Mutational analysis of a minibinder against a C_GCAxxG_C_C family protein

The target is a C_GCAxxG_C_C family protein, or possibly one domain of it. Its site consists of a helical stretch bearing both hydrophobic and charged side chains, the loop leading into that helix, and a second loop nearby.

Target sequence: MRTNEAKNKARIYFGSGYNCAESVLLAIAEDVLKVKHDLIPKIATGFGGGISRQGCICGAVSGAIMGLGLKYGRSSPEELRARTYNRVEEFLRQFRGKHGSLICKELCGCDLSTIEGIRKFRDENVHAEKCTSFVSTAVKIFTILINEIPSEKNSTPIAYEENVRKQDREPKK

Starting 80-residue minibinder: NKYSRAEMKELFDDVIDFIGEEMHLSPEAVERAKKQLMEAYDRLRRRRQAQGDDDEEEFQEEINELVREVIRAAVDAAAQ

Folding the sequences together gives this model.
């Protein structure tokens, strides 16, 4: 129920003129996490079009990573990075598993840094036919990850998280 | 030479229309940008021809840069 409403809000934001990164972050922050802040979605604006139309990391992915930062991020170097990194890695694994890539120009099939790529994006209606799905997927995966399903309580701790804690145990001068 | 001048104009017009809508440019700003882009493209073509420059990859990079410059100027003008 909440997952369906949040991804629908992200689709509405995306159709109303927000870019893919803004749409995902706005839906996650306001509709999932119930956080309002003047910097949201401003900090996501530059990530649209695979970082300012450069065809790099998908804006929906970037927006979700910022959303994971809102939930799990740290505010000082004394805190462990592992809880954030582990969630981001799982997000990326699920997103790549669903769509086959993390890269805007690969996902879209066009390079938005070129005039030909921009025209192809328009002509094939990539915004509606593909990018809306990336936006929806990003919010869906985020919602799954933050619900922390109890069925994982029989699992051993993630090896990556354990290794990071060992590296961070000894403060350096 | 990948495109005729007419084919290039069509490509430019399509891209400027698309970006202009996304950036909320007025119809007047869009038409001004299209005109400026074709004029800049024509100057680029003449300069390269006069210099005997046949590096197609560099030419395409210069074309992409012209598009970005014209869009930036149109957005800046709209913001005053």
């Amino acid at each position: 129920m909440r997952t369906n409403e949040a991804k629908n809000k992200a689709r509405i934001y995306f159709g109303s003129g927000y870019n893919c990164a803004e749409s995902v972050l706005l839906a996650i922050a306001e509709d999932v996490l119930k956080v309002k802040h003047d910097l949201i979605p401003k900090i996501a604006t530059g990530f649209g079009g695979g970082i300012s139309r450069q065809g790099c990391i998908c804006g929906a992915v970037s927006g979700a990573i910022m959303g994971l930062g809102l939930k799990y991020g740290r505010s000082s170097p004394e805190e462990l990075r592992a809880r954030t990194y582990n969630r981001v890695e799982e997000f990326l694994r699920q997103f790549r598993g669903k769509h086959g890539s993390l890269i805007c120009k690969e996902l879209c099939g066009c390079d938005l840094s070129t005039i030909e790529g921009i025209r192809k994006f328009r002509d094939e209606n990539v915004h509606a036919e593909k990018c809306t799905s990336f936006v929806s997927t990003a919010v869906k995966i985020f919602t799954i990850l933050i619900n922390e399903i109890p069925s994982e309580k029989n699992s051993t701790p993630i090896a990556y998280e354990e290794n990071v804690r060992k590296q961070d145990r000894e403060p350096k001068k | 030479n990948k495109y005729s001048r007419a084919e290039m104009k069509e490509l430019f017009d399509d891209v400027i229309d698309f970006i202009g809508e996304e950036m909320h440019l007025s119809p007047e700003a869009v038409e001004r940008a299209k005109k400026q882009l074709m004029e800049a493209y024509d100057r680029l073509r003449r300069r390269r021809q006069a210099q005997g420059d046949d590096d197609e990859e560099e030419f395409q990079e210069e074309i992409n840069e012209l598009v970005r410059e014209v869009i930036r100027a149109a957005v800046d003008a709209a913001a005053q």

Initially, binder helix 1 lies against target Ile115, Ile118, Arg119, Phe121 and Arg122 and reaches target Arg53, while binder helix 3 meets target Ser113, Thr114 and Ile115. All structures and changes in binding described here are predictions rather than measurements. Each candidate carries mutations in the binder and is compared with the reference, the best design up to that point.

1. Asp14→Ser/Val67→Ser performs about as well as the reference in silico and is not retained. Binder Asp14 forms salt bridges with target Arg119 and Arg122, whereas Ser14 has only a backbone hydrogen bond to the latter. Binder Ser67 loses most of the valine's contact with target Ile115. A new salt bridge from binder Glu10 to target Arg119 may compensate.

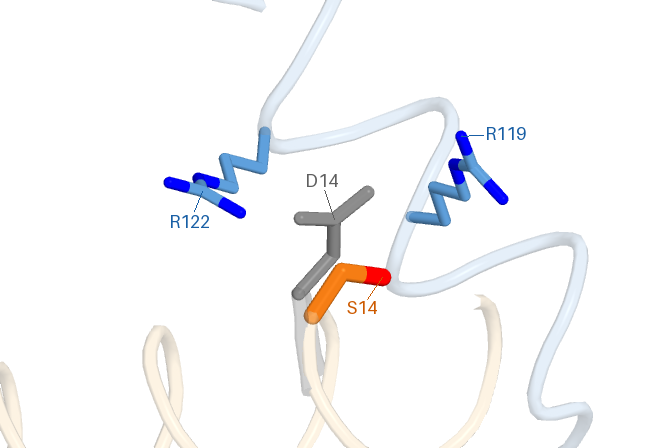
Asp14→Ser with target Arg119 and Arg122, showing the old side chain in gray, the new one in orange and target residues in blue. Dashes in these pictures mark polar contacts in a single prediction; some don't hold up in repeat predictions, and the text doesn't count them.

2. Tyr3→Glu/Phe18→Asp underperforms in silico. In the reference, binder Tyr3 hydrogen-bonds to target Glu116, and binder Phe18 rests against target Ile118, Phe121 and Arg122. The candidate cannot be placed reliably on the target. Plausibly, one new carboxylate repels the target glutamate and the other suits a largely hydrophobic patch poorly.

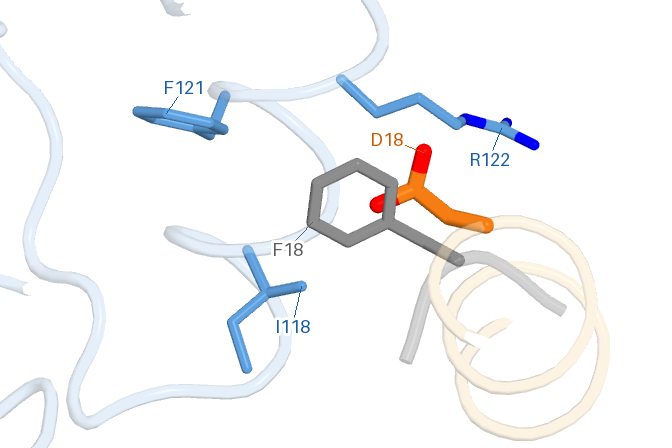
Phe18→Asp with target Ile118, Phe121 and Arg122.

3. With Glu10→Asn/Asp14→Glu, the candidate underperforms in silico. Its bound arrangement is uncertain, so the new contacts are unknown. The longer glutamate may fit target Arg119 and Arg122 less well than aspartate does, while binder position 10, previously just grazing target Arg119, loses a charge that could have compensated.

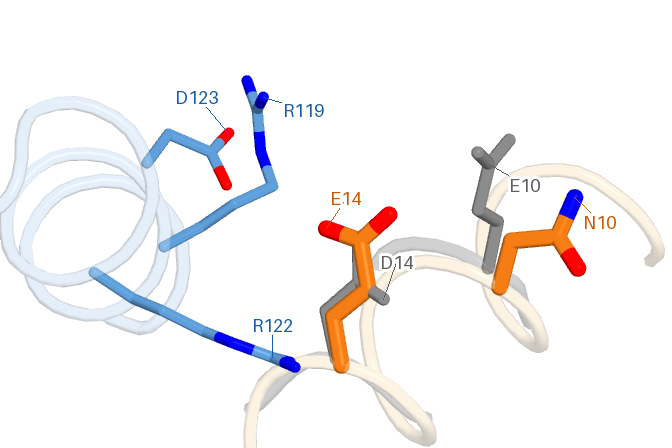
Glu10→Asn/Asp14→Glu with target Arg119, Arg122 and Asp123.

4. Phe18→Trp/Asn64→Tyr underperforms the reference in silico. Binder Asn64 normally sits against target Thr114 and hydrogen-bonds to the backbone of target Ile115. Tyrosine may be too large for that role, and tryptophan may crowd the patch around target Phe121, but no dependable model of the complex emerges to confirm either idea.

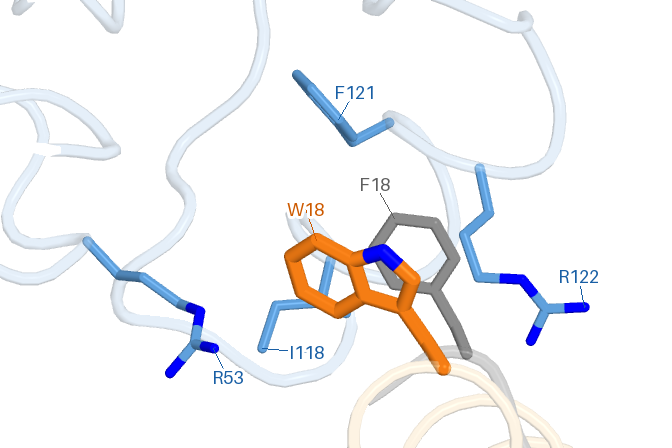
Phe18→Trp with target Arg53, Ile118, Phe121 and Arg122.

5. The Asp14→Ile/Asn64→Phe candidate underperforms in silico, and its position on the target is unresolved. Both mutations make polar interface side chains nonpolar. Isoleucine cannot form salt bridges with the target arginines, and a phenyl ring cannot replace the hydrogen bond to target Ile115, so either loss could be responsible.

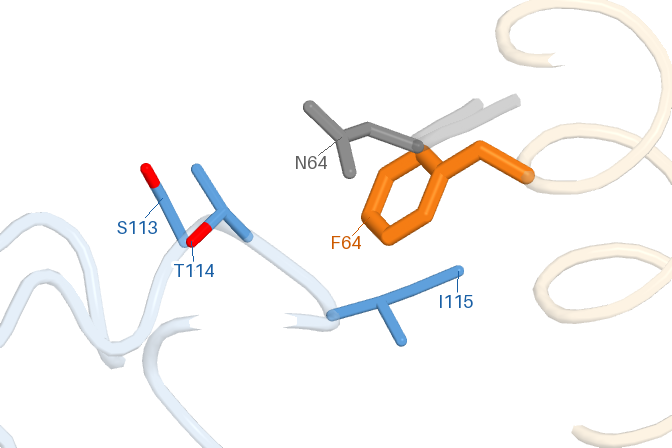
Asn64→Phe with target Ser113, Thr114 and Ile115.

6. Gln60→Met/Asn64→Asp outperforms the reference by a wide margin in silico, and both mutations are carried forward. In binder helix 3, Met60 lies against target Glu116, where glutamine made no consistent contact. Binder Asp64 keeps the asparagine's contacts with target Thr114 and the Ile115 backbone. The target helix begins here, and exposed backbone amides at a helix start generally favor a carboxylate. The gain could reflect this, the added packing, or both.

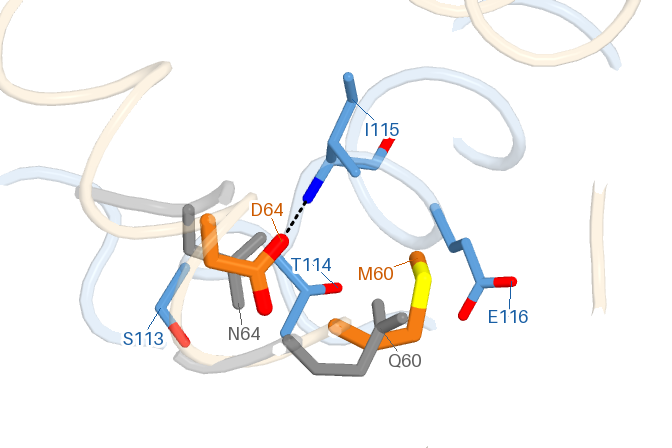
Gln60→Met/Asn64→Asp with target Ser113, Thr114, Ile115 and Glu116.

7. Val15→Asn/Glu22→Trp greatly underperforms the new reference in silico. Binder Asn15 still touches target Ile115 and Ile118, adding a hydrogen bond to the former's backbone, but burying an amide between them may be costly. Binder Trp22 gives up the salt bridge to target Arg53 and only brushes target His127. Packing is also lost between binder Asp14 and target Arg122, and between binder Ile19 and target Ile118.

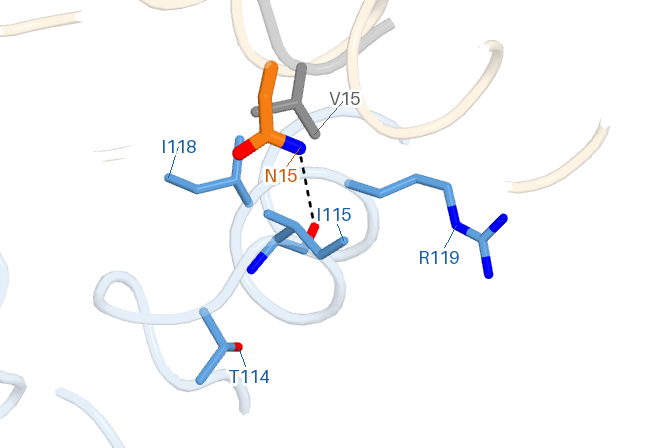
Val15→Asn with target Thr114, Ile115, Ile118 and Arg119.

8. Met60→Val/Asp64→Gln yields a candidate that underperforms markedly in silico and has no reliable bound structure. Valine may be too short to reach target Glu116 as methionine does. Glutamine, neutral and longer than aspartate, may misalign the hydrogen bond to the backbone of target Ile115.

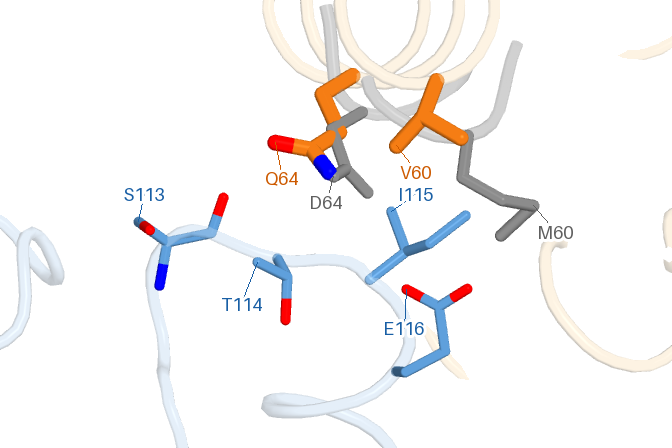
Met60→Val/Asp64→Gln with target Ser113, Thr114, Ile115 and Glu116.

9. Leu11→Glu/Asp64→Trp underperforms severely in silico. The predicted complex is too uncertain to interpret, but in the reference binder Leu11 covers target Ile115 and Arg119. Glutamate would put charge beside that isoleucine, while tryptophan would replace the small hydrogen-bond acceptor at its backbone with a bulky ring.

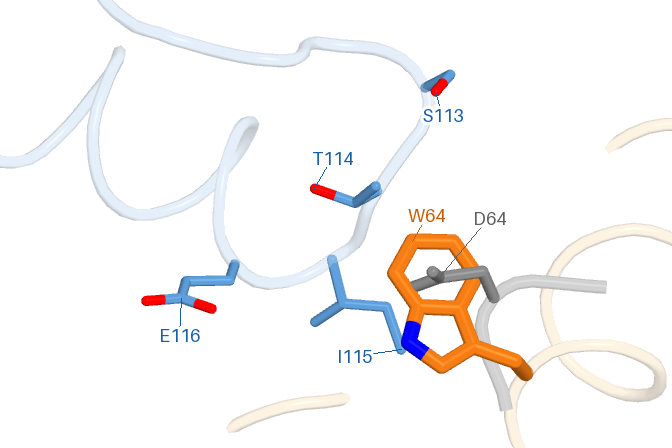
Asp64→Trp with target Ser113, Thr114, Ile115 and Glu116.

10. The Phe12→Ile/Phe18→Tyr candidate outperforms the reference in silico and replaces it. Binder Tyr18 preserves the ring's packing against target Ile118, Phe121 and Arg122. Binder Ile12 loses the phenylalanine's contact with target Ile115, which binder Met60 now reaches. Binder Leu11 gains contact with target Glu116, while binder Ile19 parts from target Arg53. Repacking may explain the improvement, but neither mutation is tested alone.

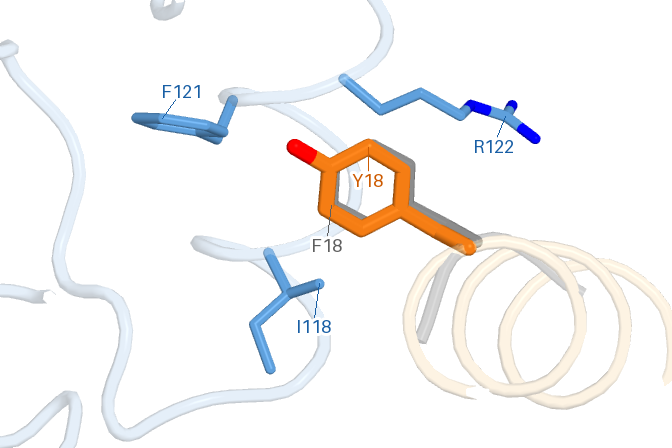
Phe18→Tyr with target Ile118, Phe121 and Arg122.

11. Met23→Glu/Arg68→Lys outperforms in silico and becomes the reference. Whereas binder Met23 scarcely reaches target Arg53, Glu23 forms a salt bridge with it alongside binder Glu22. Binder Lys68 keeps the arginine's hydrogen bond to the backbone of target Ser113 and also nestles against that residue. The new charge pairing is a plausible source of the gain, although its effect is not isolated.

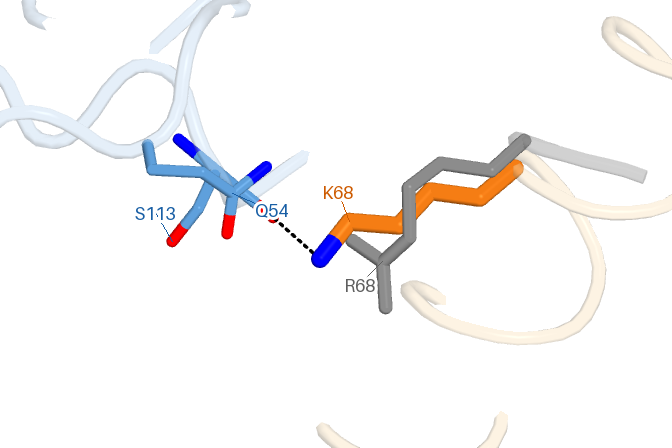
Arg68→Lys with target Gln54 and Ser113.

12. Gln36→Asp/Asp54→Thr leaves performance essentially unchanged in silico, so the reference stands. These binder positions, in helix 2 and a loop respectively, have no persistent target contact before or after mutation. Binder Lys68 loses its contacts with target Ser113 at no apparent cost.

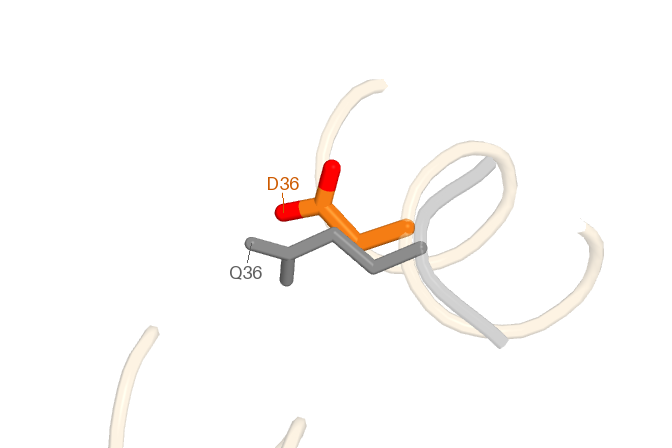
Gln36→Asp, with no target residue near enough to be drawn.

13. With Asp14→Tyr/Tyr18→Leu, the candidate underperforms in silico. Binder Tyr14 still lies against target Arg119 and Arg122 but cannot form salt bridges. Binder Leu18 loses target Phe121 and only grazes target Ile118 and Arg122. Other losses include the salt bridge from binder Glu23 to target Arg53. Poorer charge pairing and reduced aromatic packing may both contribute.

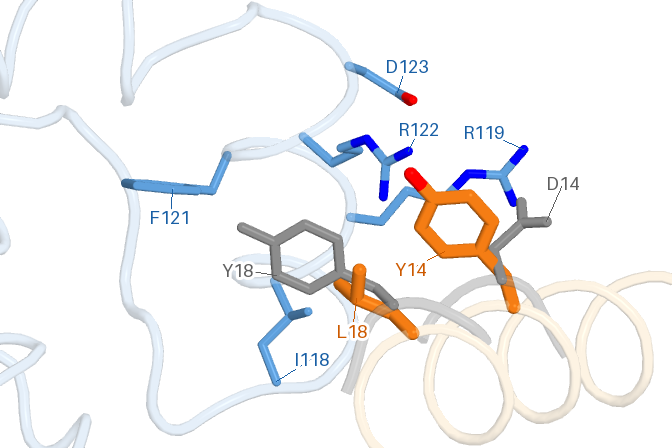
Asp14→Tyr/Tyr18→Leu with target Ile118, Arg119, Phe121 and Arg122.

14. Ile63→Val/Asp64→Asn underperforms the reference in silico. Binder position 63 has only marginal contact with target Ile115 either way, and binder Asn64 retains the aspartate's packing and hydrogen bond. However, binder Met60 disengages from target Glu116, as does binder Lys68 from target Ser113. Together with candidate 6, this suggests that negative charge at binder position 64 helps, though an effect of the valine cannot be excluded.

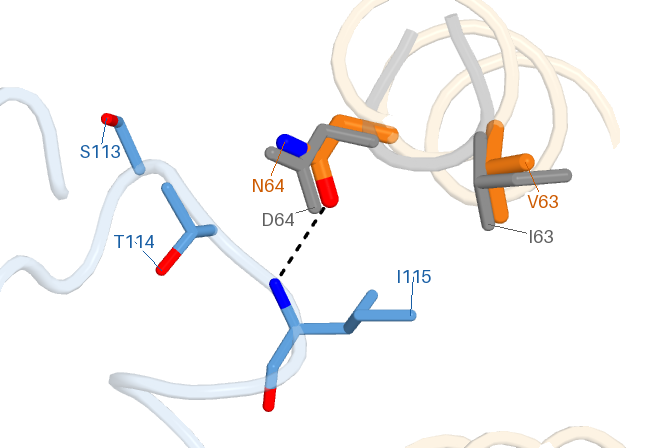
Ile63→Val/Asp64→Asn with target Ser113, Thr114 and Ile115.

15. Glu10→Gln/Leu66→Glu is roughly level with the reference in silico and is not kept. Binder position 10 stays at the fringe of target Arg119, and position 66 makes no lasting target contact. Binder Val15 gains packing against target Arg119, while binder Met60 and Lys68 lose target Ile115 and Ser113, respectively. The charge at binder position 10 appears dispensable while Asp14 is present.

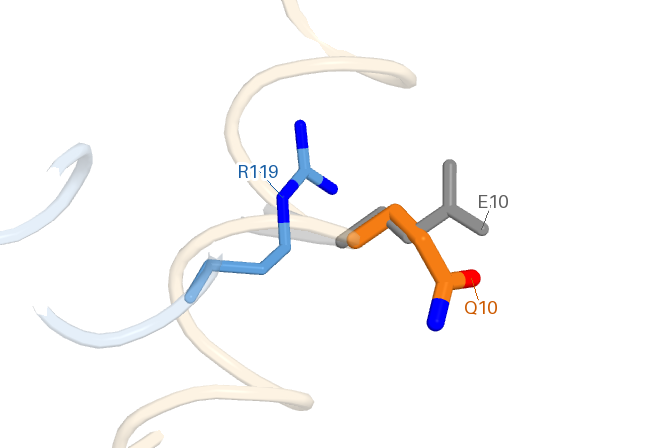
Glu10→Gln with target Arg119.

16. The Asp17→Glu/Glu28→Ala candidate performs comparably in silico, leaving the reference in place. Neither binder position, in helices 1 and 2 respectively, engages the target consistently with either side chain, which probably explains the result. Binder Lys68 again releases target Ser113 without evident penalty.

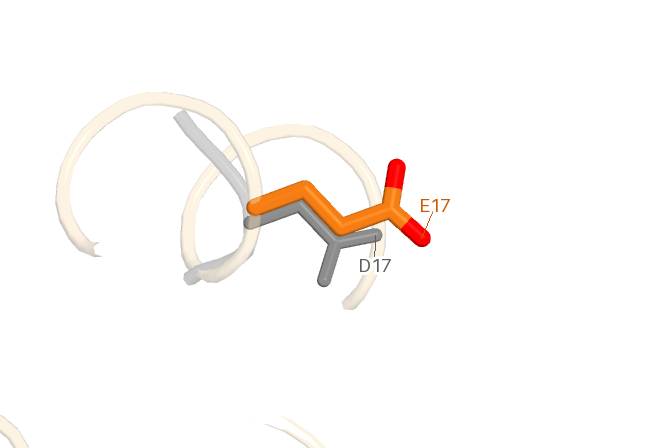
Asp17→Glu, with no target residue within drawing distance.

The best design overall is candidate 11, which carries Phe12→Ile/Phe18→Tyr/Met23→Glu/Gln60→Met/Asn64→Asp/Arg68→Lys. It far outperforms the starting design in silico, and its interface is predicted with confidence.

Final sequence: NKYSRAEMKELIDDVIDYIGEEEHLSPEAVERAKKQLMEAYDRLRRRRQAQGDDDEEEFMEEIDELVKEVIRAAVDAAAQ

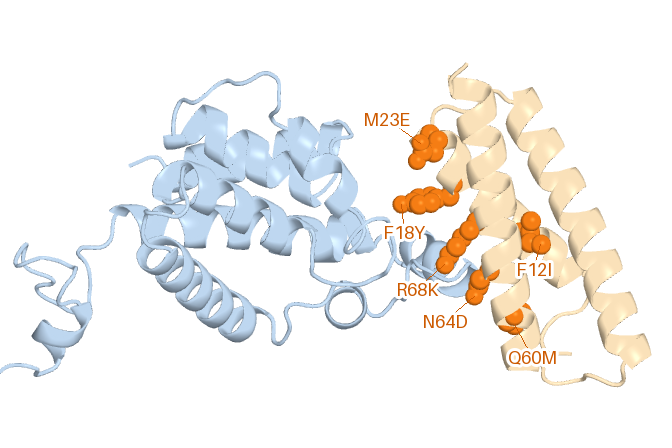
The final complex, with the target in pale blue, the binder in pale orange and side chains that differ from the start as orange spheres.

The predictions favor a binder that covers target Ile115 and Ile118 with nonpolar side chains, here chiefly binder Leu11, Val15 and Met60. At binder position 18 they favor tyrosine or phenylalanine, whose ring spans target Ile118, Phe121 and Arg122. At binder position 64 they favor a short hydrogen-bond acceptor, apparently aspartate over asparagine, facing the backbone at the start of the target helix.

Around this core, the favored design pairs charges: binder Asp14 with target Arg119 and Arg122, and binder Glu22 and Glu23 with target Arg53. Binder Lys2 and Tyr3 engage target Glu116. The contacts of binder Lys68 with target Ser113 seem less important, and mutations away from the interface change little.

The predictions argue against polar residues at binder positions 11 and 15, aspartate, leucine or tryptophan at 18, long or aromatic side chains at 64, and leaving the target arginines without acidic partners. Because every candidate carries paired mutations, these preferences at individual positions remain inferences.